# Fitting an antibody to a helix and its neighboring strands on tropinone reductase I

How does a binder cover exposed hydrophobic side chains when charged ones sit right beside them? That was the problem at this site on tropinone reductase I from Phaseoleae, where a helix and the adjacent strands mixed phenylalanine and isoleucine with lysine, arginine and glutamate. Burying a greasy surface is generally favorable, but polar groups that lose their water need new partners.

The binder was an antibody Fv, made of the variable domains of a heavy chain (HC) and a light chain (LC). All structures and outcomes here were computed with a structural model, so they are plausible predictions that no experiment has checked.

The target, possibly only part of the full protein: MAETKLSCFKDKRWSLHGMTALVTGGTRGIGHAIAEELAEFGAAVHVCARKQQDIDRCLEEWNNKGLRITGSVCDVQSHDQRKKLMENVAFIFQGKLNILV

The starting antibody: VH: EVQLVESGGALVQPGRSLRLSCAASGFSFLNTSMHWVRQAPGKGLEWVSGINQLLGTAGYADSVKGRFTISRDNAKNSLYLQVNSLRAEDTALYYCVKRSPSFDGTFNLKHLSYYWGQGTLVTVSS VL: DIVMTQFPLSLPVTPGEPASISCRSSQSLRLTESYTLLDWYLQKPGQSPQLLIYLASNRASGVPDRFSGSGSGTDFTLKISRVEAEDVGVYYCMQSREDPTFGQGTRLEIK

Structure prediction before any mutation:
């Protein structure tokens, strides 16, 4: 279902080019699918998750697909880790965040 | 180990063009911002152009805007600078520069640093 | 463009004495509470620039602890607590808050 719009990848009018996204929980399940789909539509994507090994695995997978996604460890239940995540995101996106998942 | 190897610098006449190349290895090229920085003989450092791999945007110093074009080939892990309409003031050693998070592919500002190549010399002279 | 201005441009020092180099930016370099995007480089004669300090105050790997960086906002200082002969070269501050720009450089020489 997520790929029912494959023809839209070829139409610049449907592109998310210039958009930036942070996807929490982006290394598995629905978060992983959302992060990958946003990047396939041209968004710049950053993901976070609790486990470094999951991030490393997903970044390798996405790099092999030619997708531009970065990632960092963050337990979103932790205030200090959320603050650090937002600082990293601000650096990565040059202060611009359009989409938060 | 990060390696950045520049090439394509030459002695050319004003108004000519060159294509500078930077072969990169030892890091994830897709997730790294890349830059060209130049240094005229006996002068300071001047940023020339950069490309943000994640955002897909390119920037240029005013002194080169409209004449220089930065580009890349991800399959070859290579960064390019097309330098057109060269002038005497473009004479410089051109460095390829990587702005990193660490090589492990995980963004971590603790390890943010610039890595510099050895440079390729462009001399513009009549 | 953010203009970076260094003082002094020439700094003769006696070995063993402290040295201080100032850098001022035309706009704040603060990105977040934790991150101020000001770096210091040393270019030794005949070499590519090497990173000394990143994010205003963090020493890069392998940099001796006699080097320290401080400051925030628009005013920054690089200090060398005890200058050694190997410290000779040109010191640059650089901002990366936007497209990078460099100070003019400070030439440190042993007198």
């Amino acid at each position: 279902m997520a790929e029912t719009k494959l023809s839209c990848f070829k139409d610049k009018r449907w592109s998310l080019h210039g958009m930036t996204a942070l996807v929490t929980g982006g290394t598995r399940g629905i978060g992983h699918a959302i992060a990958e789909e946003l990047a396939e539509f041209g968004a710049a994507v950053h993901v976070c998750a609790r486990k470094q090994q999951d991030i490393d695995r997903c970044l390798e997978e996405w790099n092999n697909k030619g997708l531009r996604i970065t990632g960092s460890v963050c337990d979103v239940q932790s205030h200090d880790q959320r603050k650090k995540l937002m600082e990293n995101v601000a650096f990565i996106f040059q202060g611009k965040l359009n989409i938060l998942v | 180990e990060v390696q950045l190897v520049e090439s394509g610098g030459a002695l050319v006449q004003p108004g000519r063009s060159l294509r500078l190349s930077c072969a990169a290895s030892g890091f994830s090229f897709l997730n790294t911002s890349m830059h060209w920085v130049r240094q005229a003989p006996g002068k300071g450092l001047e940023w020339v152009s950069g490309i943000n791999q994640l955002l897909g945007t390119a920037g240029y110093a005013d002194s080169v805007k409209g004449r220089f074009t930065i580009s890349r080939d991800n399959a070859k892990n290579s960064l390019y600078l097309q330098v057109n309409s060269l002038r005497a003031e473009d004479t410089a050693l051109y460095y390829c520069v990587k702005r990193s998070p660490s090589f492990d592919g995980t963004f971590n500002l603790k390890h943010l640093s610039y890595y510099w190549g050895q440079g390729t010399l462009v001399t513009v002279s009549s | 463009d953010i203009v970076m201005t260094q003082f002094p441009l020439s700094l003769p020092v006696t070995p063993g004495e402290p040295a201080s180099i100032s850098c001022r930016s035309s706009q704040s370099l603060r990105l977040t509470e934790s991150y101020t995007l000001l770096d210091w480089y040393l270019q030794k004669p005949g070499q590519s620039p090497q990173l000394l300090i990143y994010l205003a105050s963090n020493r890069a790997s392998g940099v001796p602890d006699r080097f320290s960086g401080s400051g925030s906002g628009t005013d920054f200082t690089l200090k060398i607590s005890r200058v050694e002969a190997e410290d000779v070269g040109v010191y640059y501050c650089m901002q990366s808050r936007e497209d990078p720009t460099f100070g003019q450089g400070t030439r440190l020489e042993i007198k």

Antibody residues carry an HC or LC label, and residues without one belong to the target. Numbering runs sequentially along each chain rather than following an antibody scheme.

At the start, CDR-H3 and CDR-L1 gathered around the helix bearing K83, K84, E87, N88 and F91, while CDR-H1 and CDR-H2 met the region around R68 and T70. Each mutant was compared with its parent, the best design up to that point.

## HC L109T

Replacing leucine with threonine at this CDR-H3 position left predicted affinity essentially unchanged. HC L109 had rested against N88 and F91, whereas the smaller, more polar threonine only grazed K84. HC L54 also lost contact with A44. Other antibody residues surrounded F91, which may have made this leucine dispensable. The starting design remained the parent.

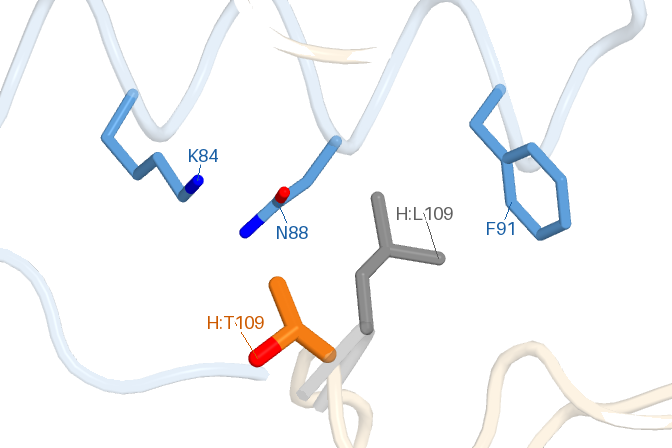
HC L109T beside K84, N88 and F91, with the old side chain in gray, the new one in orange and target residues in blue. These views use one predicted model apiece and draw its polar contacts as dashes; the text goes by what most predictions agree on, which may be fewer bonds.

## HC L55P

Computed binding went down with HC L55P in CDR-H2. The leucine had lain against Q94, but the mutant could not be placed reliably on the target. Proline restricts the backbone and lacks an amide hydrogen, so it may have disturbed the loop's shape. The leucine stayed.

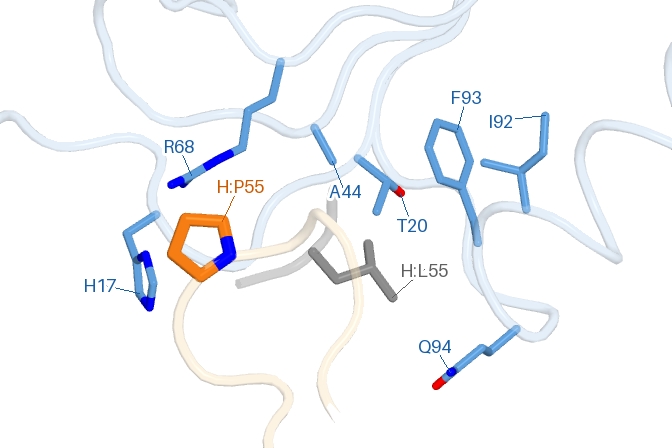
HC L55P overlaid on the parent's pose, near R68, I92, F93 and Q94.

## HC F107Y and LC Y35F

Together, HC F107Y and LC Y35F made no appreciable difference to predicted affinity. In CDR-H3, HC F107 had contacted N88, F91 and I92 and formed a backbone-to-backbone hydrogen bond with G71. The tyrosine instead lay against S72, V73, Q81 and K84, with a backbone hydrogen bond to N88.

In CDR-L1, removing the hydroxyl of LC Y35 ended its hydrogen bonds to K84 and N88, although the ring still met E87 and now reached F91. Gains and losses may have canceled. Neither replacement was kept.

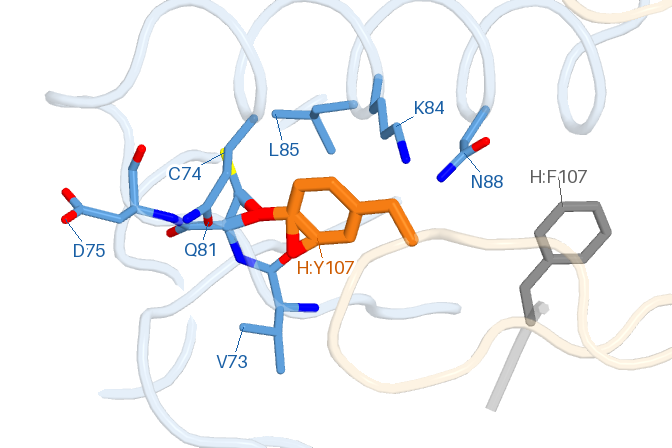
HC F107Y near V73, Q81, K84 and N88, with the parent overlaid on the mutant's pose.

## HC S28T and HC N108W

Predicted affinity increased with HC S28T and HC N108W, and this mutant became the parent. In CDR-H1, the serine had only brushed N63, and the threonine made no lasting contact. In CDR-H3, the asparagine had lacked a regular partner, while the tryptophan settled against K84. A broad indole ring can suit the hydrocarbon stem of a lysine.

The wider interface shifted too. HC L30 traded G66 for T70, which HC N31 released, HC P101 reached F91, and a backbone hydrogen bond to R68 passed from HC Q53 to HC L55. The gain could not be assigned to either replacement alone.

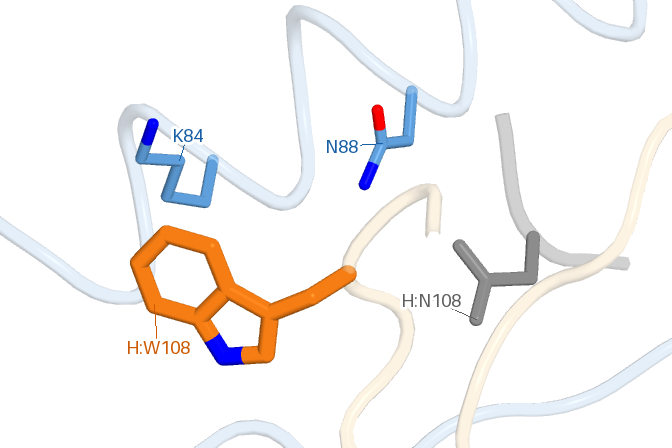
HC N108W beside K84 and N88, with the parent overlaid on the mutant's pose.

## HC L30K and HC W108F

Combining HC L30K with HC W108F sent computed binding sharply down. HC L30 had nestled against R68, I69 and T70, and HC W108 against K84. No dependable bound arrangement emerged for the mutant. A lysine near the positive R68 could have been repelled, and the smaller ring might have covered K84 less well, but those effects could not be separated. Both replacements were dropped.

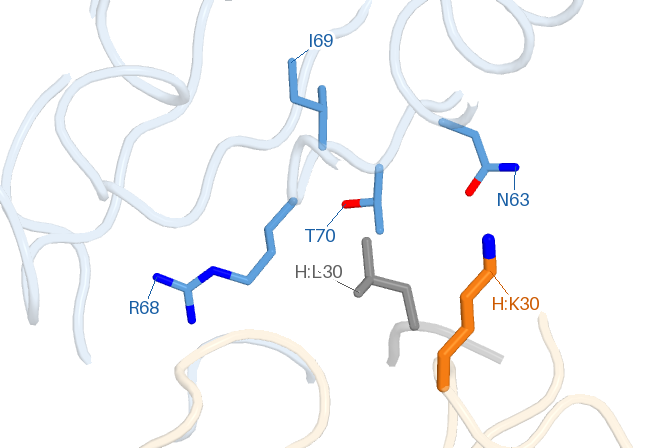
HC L30K overlaid on the parent's pose, with N63, R68, I69 and T70.

## HC R99Y and LC E33Q

The pair HC R99Y and LC E33Q decreased predicted affinity and was set aside. The CDR-H3 tyrosine sat against F91, which the arginine had only skimmed. In CDR-L1, neutral glutamine removed a like-charge encounter with E87, but also gave up the salt bridge to K83.

Elsewhere, HC L54 and HC L55 lost their backbone hydrogen bonds to R68, HC L30 left T70, and HC R72 came close to the similarly charged R68. These costs plausibly outweighed the extra aromatic contact.

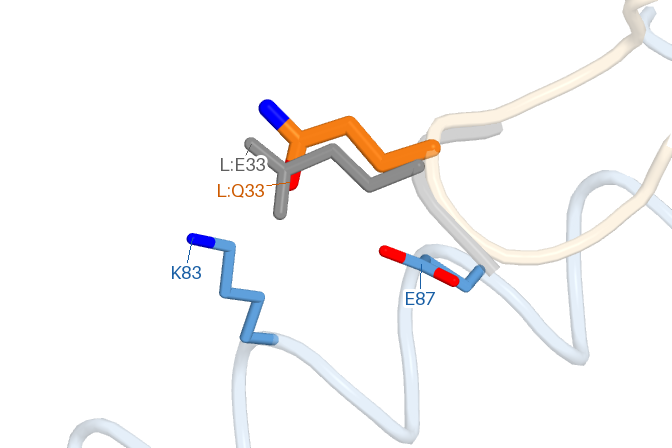
LC E33Q with K83 and E87.

## LC L55W

With LC L55W in CDR-L2, computed binding went down. The tryptophan made fuller contact with F91 than the leucine had, and HC L112 also gained contact there. However, HC F103 lost F91, and HC L30 came away from R68 and T70. The large ring may have competed for space around F91 and shifted the heavy chain. The parent was retained.

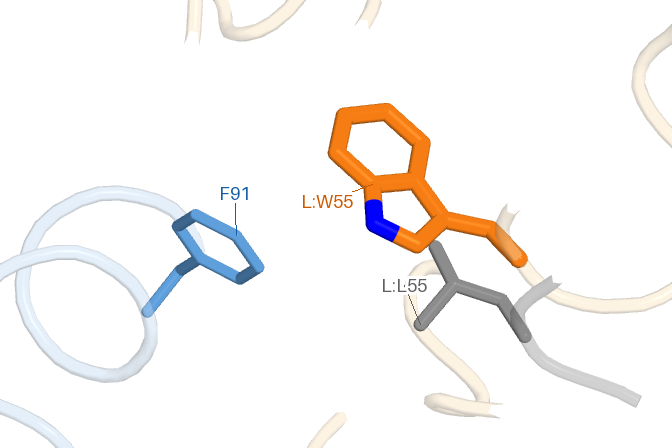
LC L55W next to F91.

## HC N52S and HC W108N

A large decrease in predicted affinity followed HC N52S and HC W108N, so neither was adopted. HC N52 in CDR-H2 had made only glancing contact with I92 and Q94, while HC W108 had leaned on K84. The mutant's position on the target was uncertain. Since the starting design had also carried HC N108, a role for HC N52 in supporting its loop was possible, but the contacts did not explain so steep a fall.

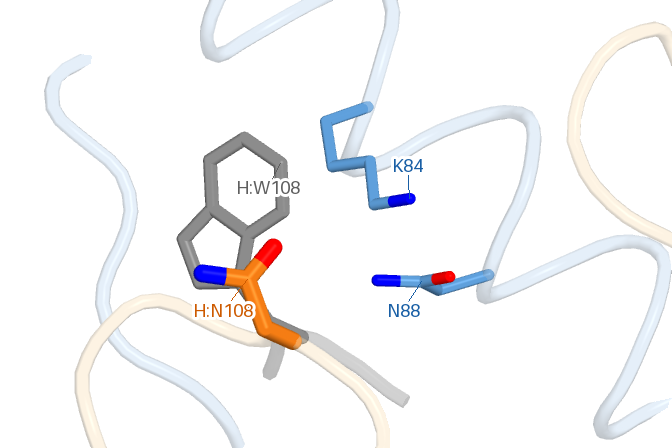
HC W108N with K84 and N88.

## HC G56Y and HC T106L

Computed binding went down when HC G56Y was paired with HC T106L. Both larger side chains made closer contacts: the CDR-H2 tyrosine lay against H17 and R68 and hydrogen-bonded to the latter, and the CDR-H3 leucine firmed up a faint touch on V73. Yet HC L55 lost its backbone hydrogen bond to R68. Glycine permits backbone shapes that other residues resist, so replacing it may have strained the loop. The parent was unchanged.

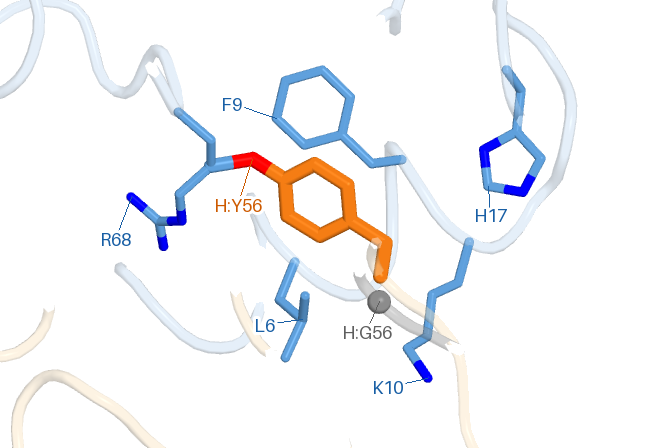
HC G56Y among L6, F9, K10, H17 and R68.

## HC L54H

On its own, HC L54H greatly decreased predicted affinity. This CDR-H2 leucine had fitted among A44, R68, T70, I92 and F93, with a backbone hydrogen bond to R68. The histidine mutant had no well-defined placement and was discarded. A flat, polar imidazole was probably a poor substitute for a branched hydrocarbon in this largely nonpolar niche.

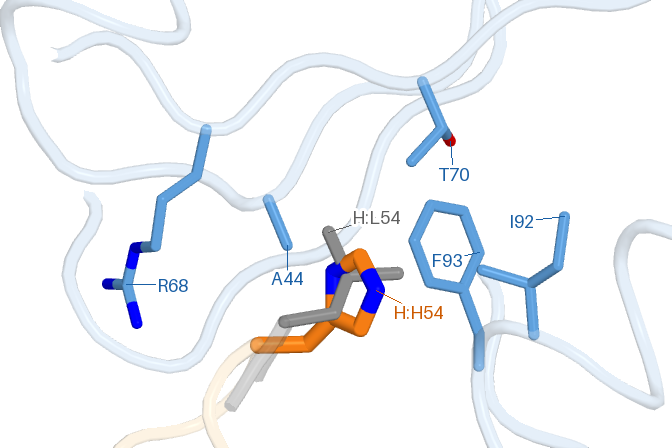
HC L54H with A44, R68, T70, I92 and F93.

## LC E33I and LC Y35I

Introducing LC E33I and LC Y35I into CDR-L1 drove computed binding far down. In the parent, LC E33 had formed the salt bridge with K83, and LC Y35 had spanned E87, N88 and F91 while hydrogen-bonding to N88. The mutant's contacts could not be established. Isoleucine offers neither a charge nor an aromatic face, which likely made the loop a poorer match for the helix. The pair went no further.

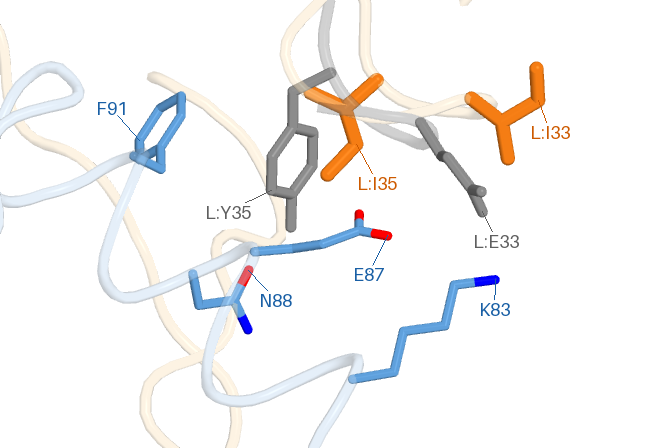
LC E33I and LC Y35I overlaid on the parent's pose, with K83, E87, N88 and F91.

## HC P101W

HC P101W in CDR-H3 increased predicted affinity and was carried forward into the new parent. Proline and tryptophan both contacted F91, while HC F103 lost its contact there and HC L54 lost I92. With no new partner gained, the contacts alone did not account for the result. The indole may have covered F91 more fully, or removing proline may have let the loop relax.

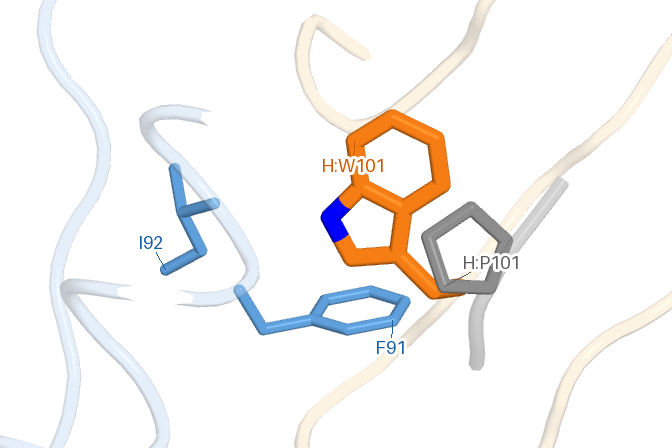
HC P101W beside F91 and I92.

## HC F107L and LC T32F

Predicted affinity decreased steeply with HC F107L and LC T32F, and both were rejected. The leucine preserved the phenylalanine's contacts with Q81 and K84 and its backbone hydrogen bond to N88, and added S72, V73, C74 and L85. In CDR-L1, the new phenylalanine lay against E87 and A90 but could not supply the threonine's hydrogen bond to E87. Nearby, LC Y35 lost its packing against N88 and F91. Disruption of CDR-L1 may therefore have outweighed the leucine's wider reach.

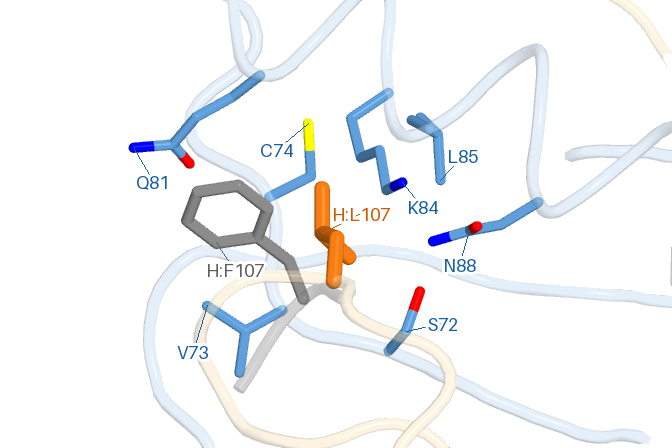
HC F107L among S72, V73, C74, Q81, K84, L85 and N88.

## HC L30I and HC Q53L

For the mutant carrying HC L30I and HC Q53L, computed binding went down. HC L30 had touched R68, I69 and T70, but isoleucine kept only T70. At HC position 53, glutamine and leucine alike hardly reached R68. Although HC F107 gained L85, isoleucine's branch close to the backbone may have fitted this surface less well. The parent stayed in place.

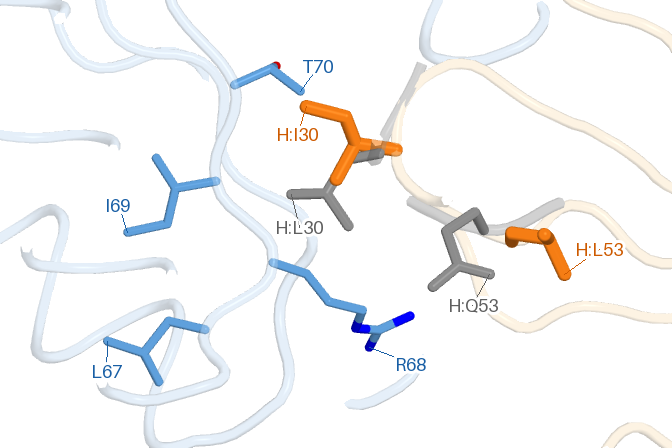
HC L30I and HC Q53L with L67, R68, I69 and T70.

## HC G105S and LC Y35A

HC G105S together with LC Y35A decreased predicted affinity, and neither was retained. HC position 105 had no persistent target contact before or after. LC Y35, however, had hydrogen-bonded to K84 and N88 and lain across E87, N88 and F91, all of which alanine gave up. LC T32 also lost its hydrogen bond to E87, and LC S34 its backbone hydrogen bond there. The missing tyrosine was the likelier cause, though an effect of serine on CDR-H3 could not be excluded.

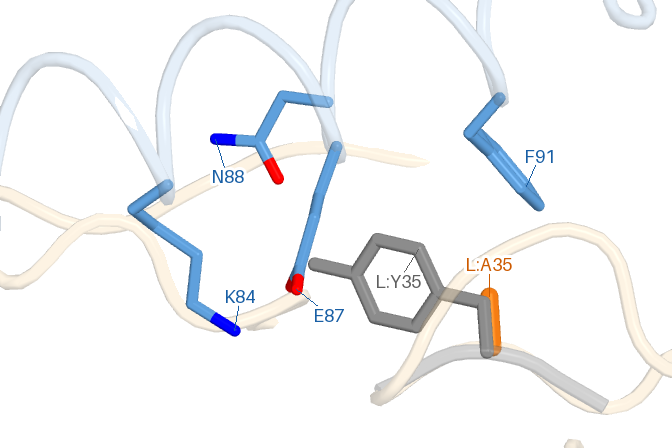
LC Y35A with K84, E87, N88 and F91.

## HC L55G

Computed binding went down a long way with HC L55G. The leucine had rested on F93 and Q94 and made a backbone hydrogen bond to R68, whereas the glycine mutant could not be positioned with any certainty. Glycine loosens a backbone and proline stiffens it, yet both fared poorly here, suggesting that the leucine side chain itself mattered. It was kept.

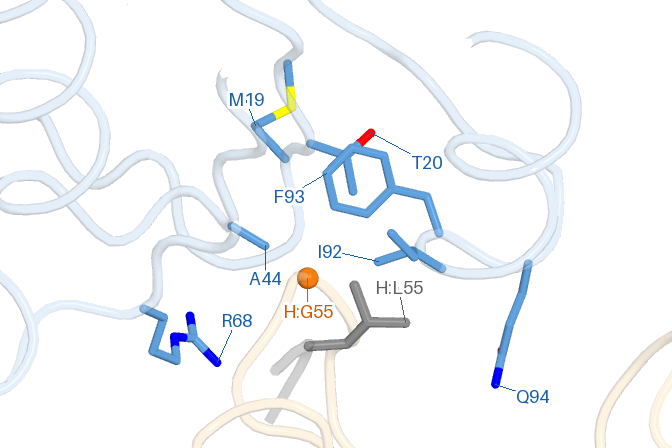
HC L55G near T20, A44, R68, F93 and Q94.

## HC W108N and LC E98K

With HC W108N and LC E98K, predicted affinity increased, and both replacements were kept. The restored asparagine lay against K84, as the tryptophan had, and also hydrogen-bonded to it. HC T106 gained a backbone hydrogen bond to K84, while HC L54 regained I92 and HC F103 regained F91.

LC position 98 in CDR-L3 made no sustained target contact with either charge, so any contribution was presumably indirect. HC W108N had earlier accompanied a large loss, in a different parent and alongside HC N52S, a reminder that a paired result does not reveal what either replacement does alone.

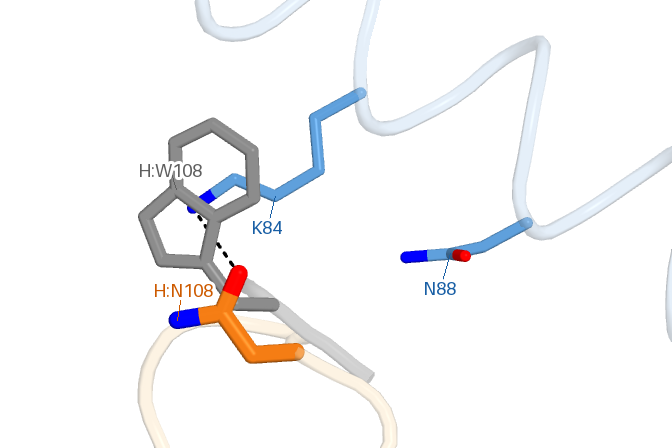
HC W108N beside K84 and N88.

## The design with HC S28T, HC P101W and LC E98K

That last mutant was the best overall, with predicted affinity far above the start and a modelled interface of moderate confidence. It carried HC S28T, HC P101W and LC E98K, with HC position 108 back at its original asparagine. Only HC P101W had been tested alone.

Its sequence: VH: EVQLVESGGALVQPGRSLRLSCAASGFTFLNTSMHWVRQAPGKGLEWVSGINQLLGTAGYADSVKGRFTISRDNAKNSLYLQVNSLRAEDTALYYCVKRSWSFDGTFNLKHLSYYWGQGTLVTVSS VL: DIVMTQFPLSLPVTPGEPASISCRSSQSLRLTESYTLLDWYLQKPGQSPQLLIYLASNRASGVPDRFSGSGSGTDFTLKISRVEAEDVGVYYCMQSRKDPTFGQGTRLEIK

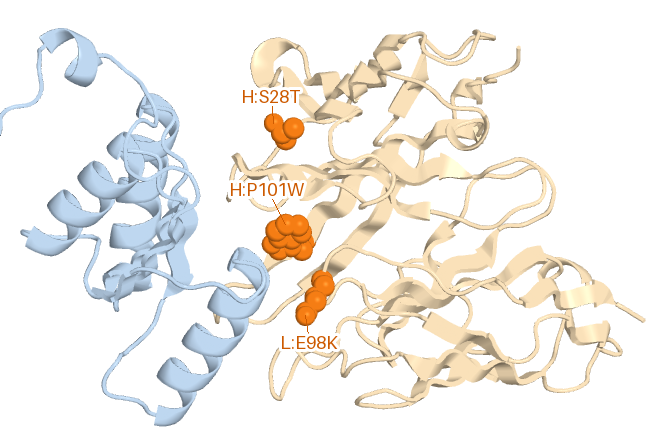
The whole final complex, with the target in pale blue, the antibody in pale orange and the side chains that differ from the start as orange spheres.

## What this target wants from a binder

On the helix, the predictions favored aromatic and aliphatic cover for F91, notably tryptophan at HC 101, alongside HC F103 and a ring at LC 35. Around it they favored polar partners: LC E33 for K83, HC N108 and HC T106 for K84, and small hydroxyl-bearing residues at LC 32 and LC 34 near E87. Beside the strands, they favored leucines at HC 30, HC 54 and HC 55, with the CDR-H2 backbone hydrogen bonds to R68 intact. HC 109 was more forgiving and accepted threonine.

The clearest things to avoid were histidine at HC 54, glycine or proline at HC 55, and tryptophan at LC 55. Paired replacements also argued, less directly, against a positive charge at HC 30 and against stripping CDR-L1 of its salt bridge or aromatic ring. Extra local contact often came with lower predicted affinity when established contacts elsewhere were lost.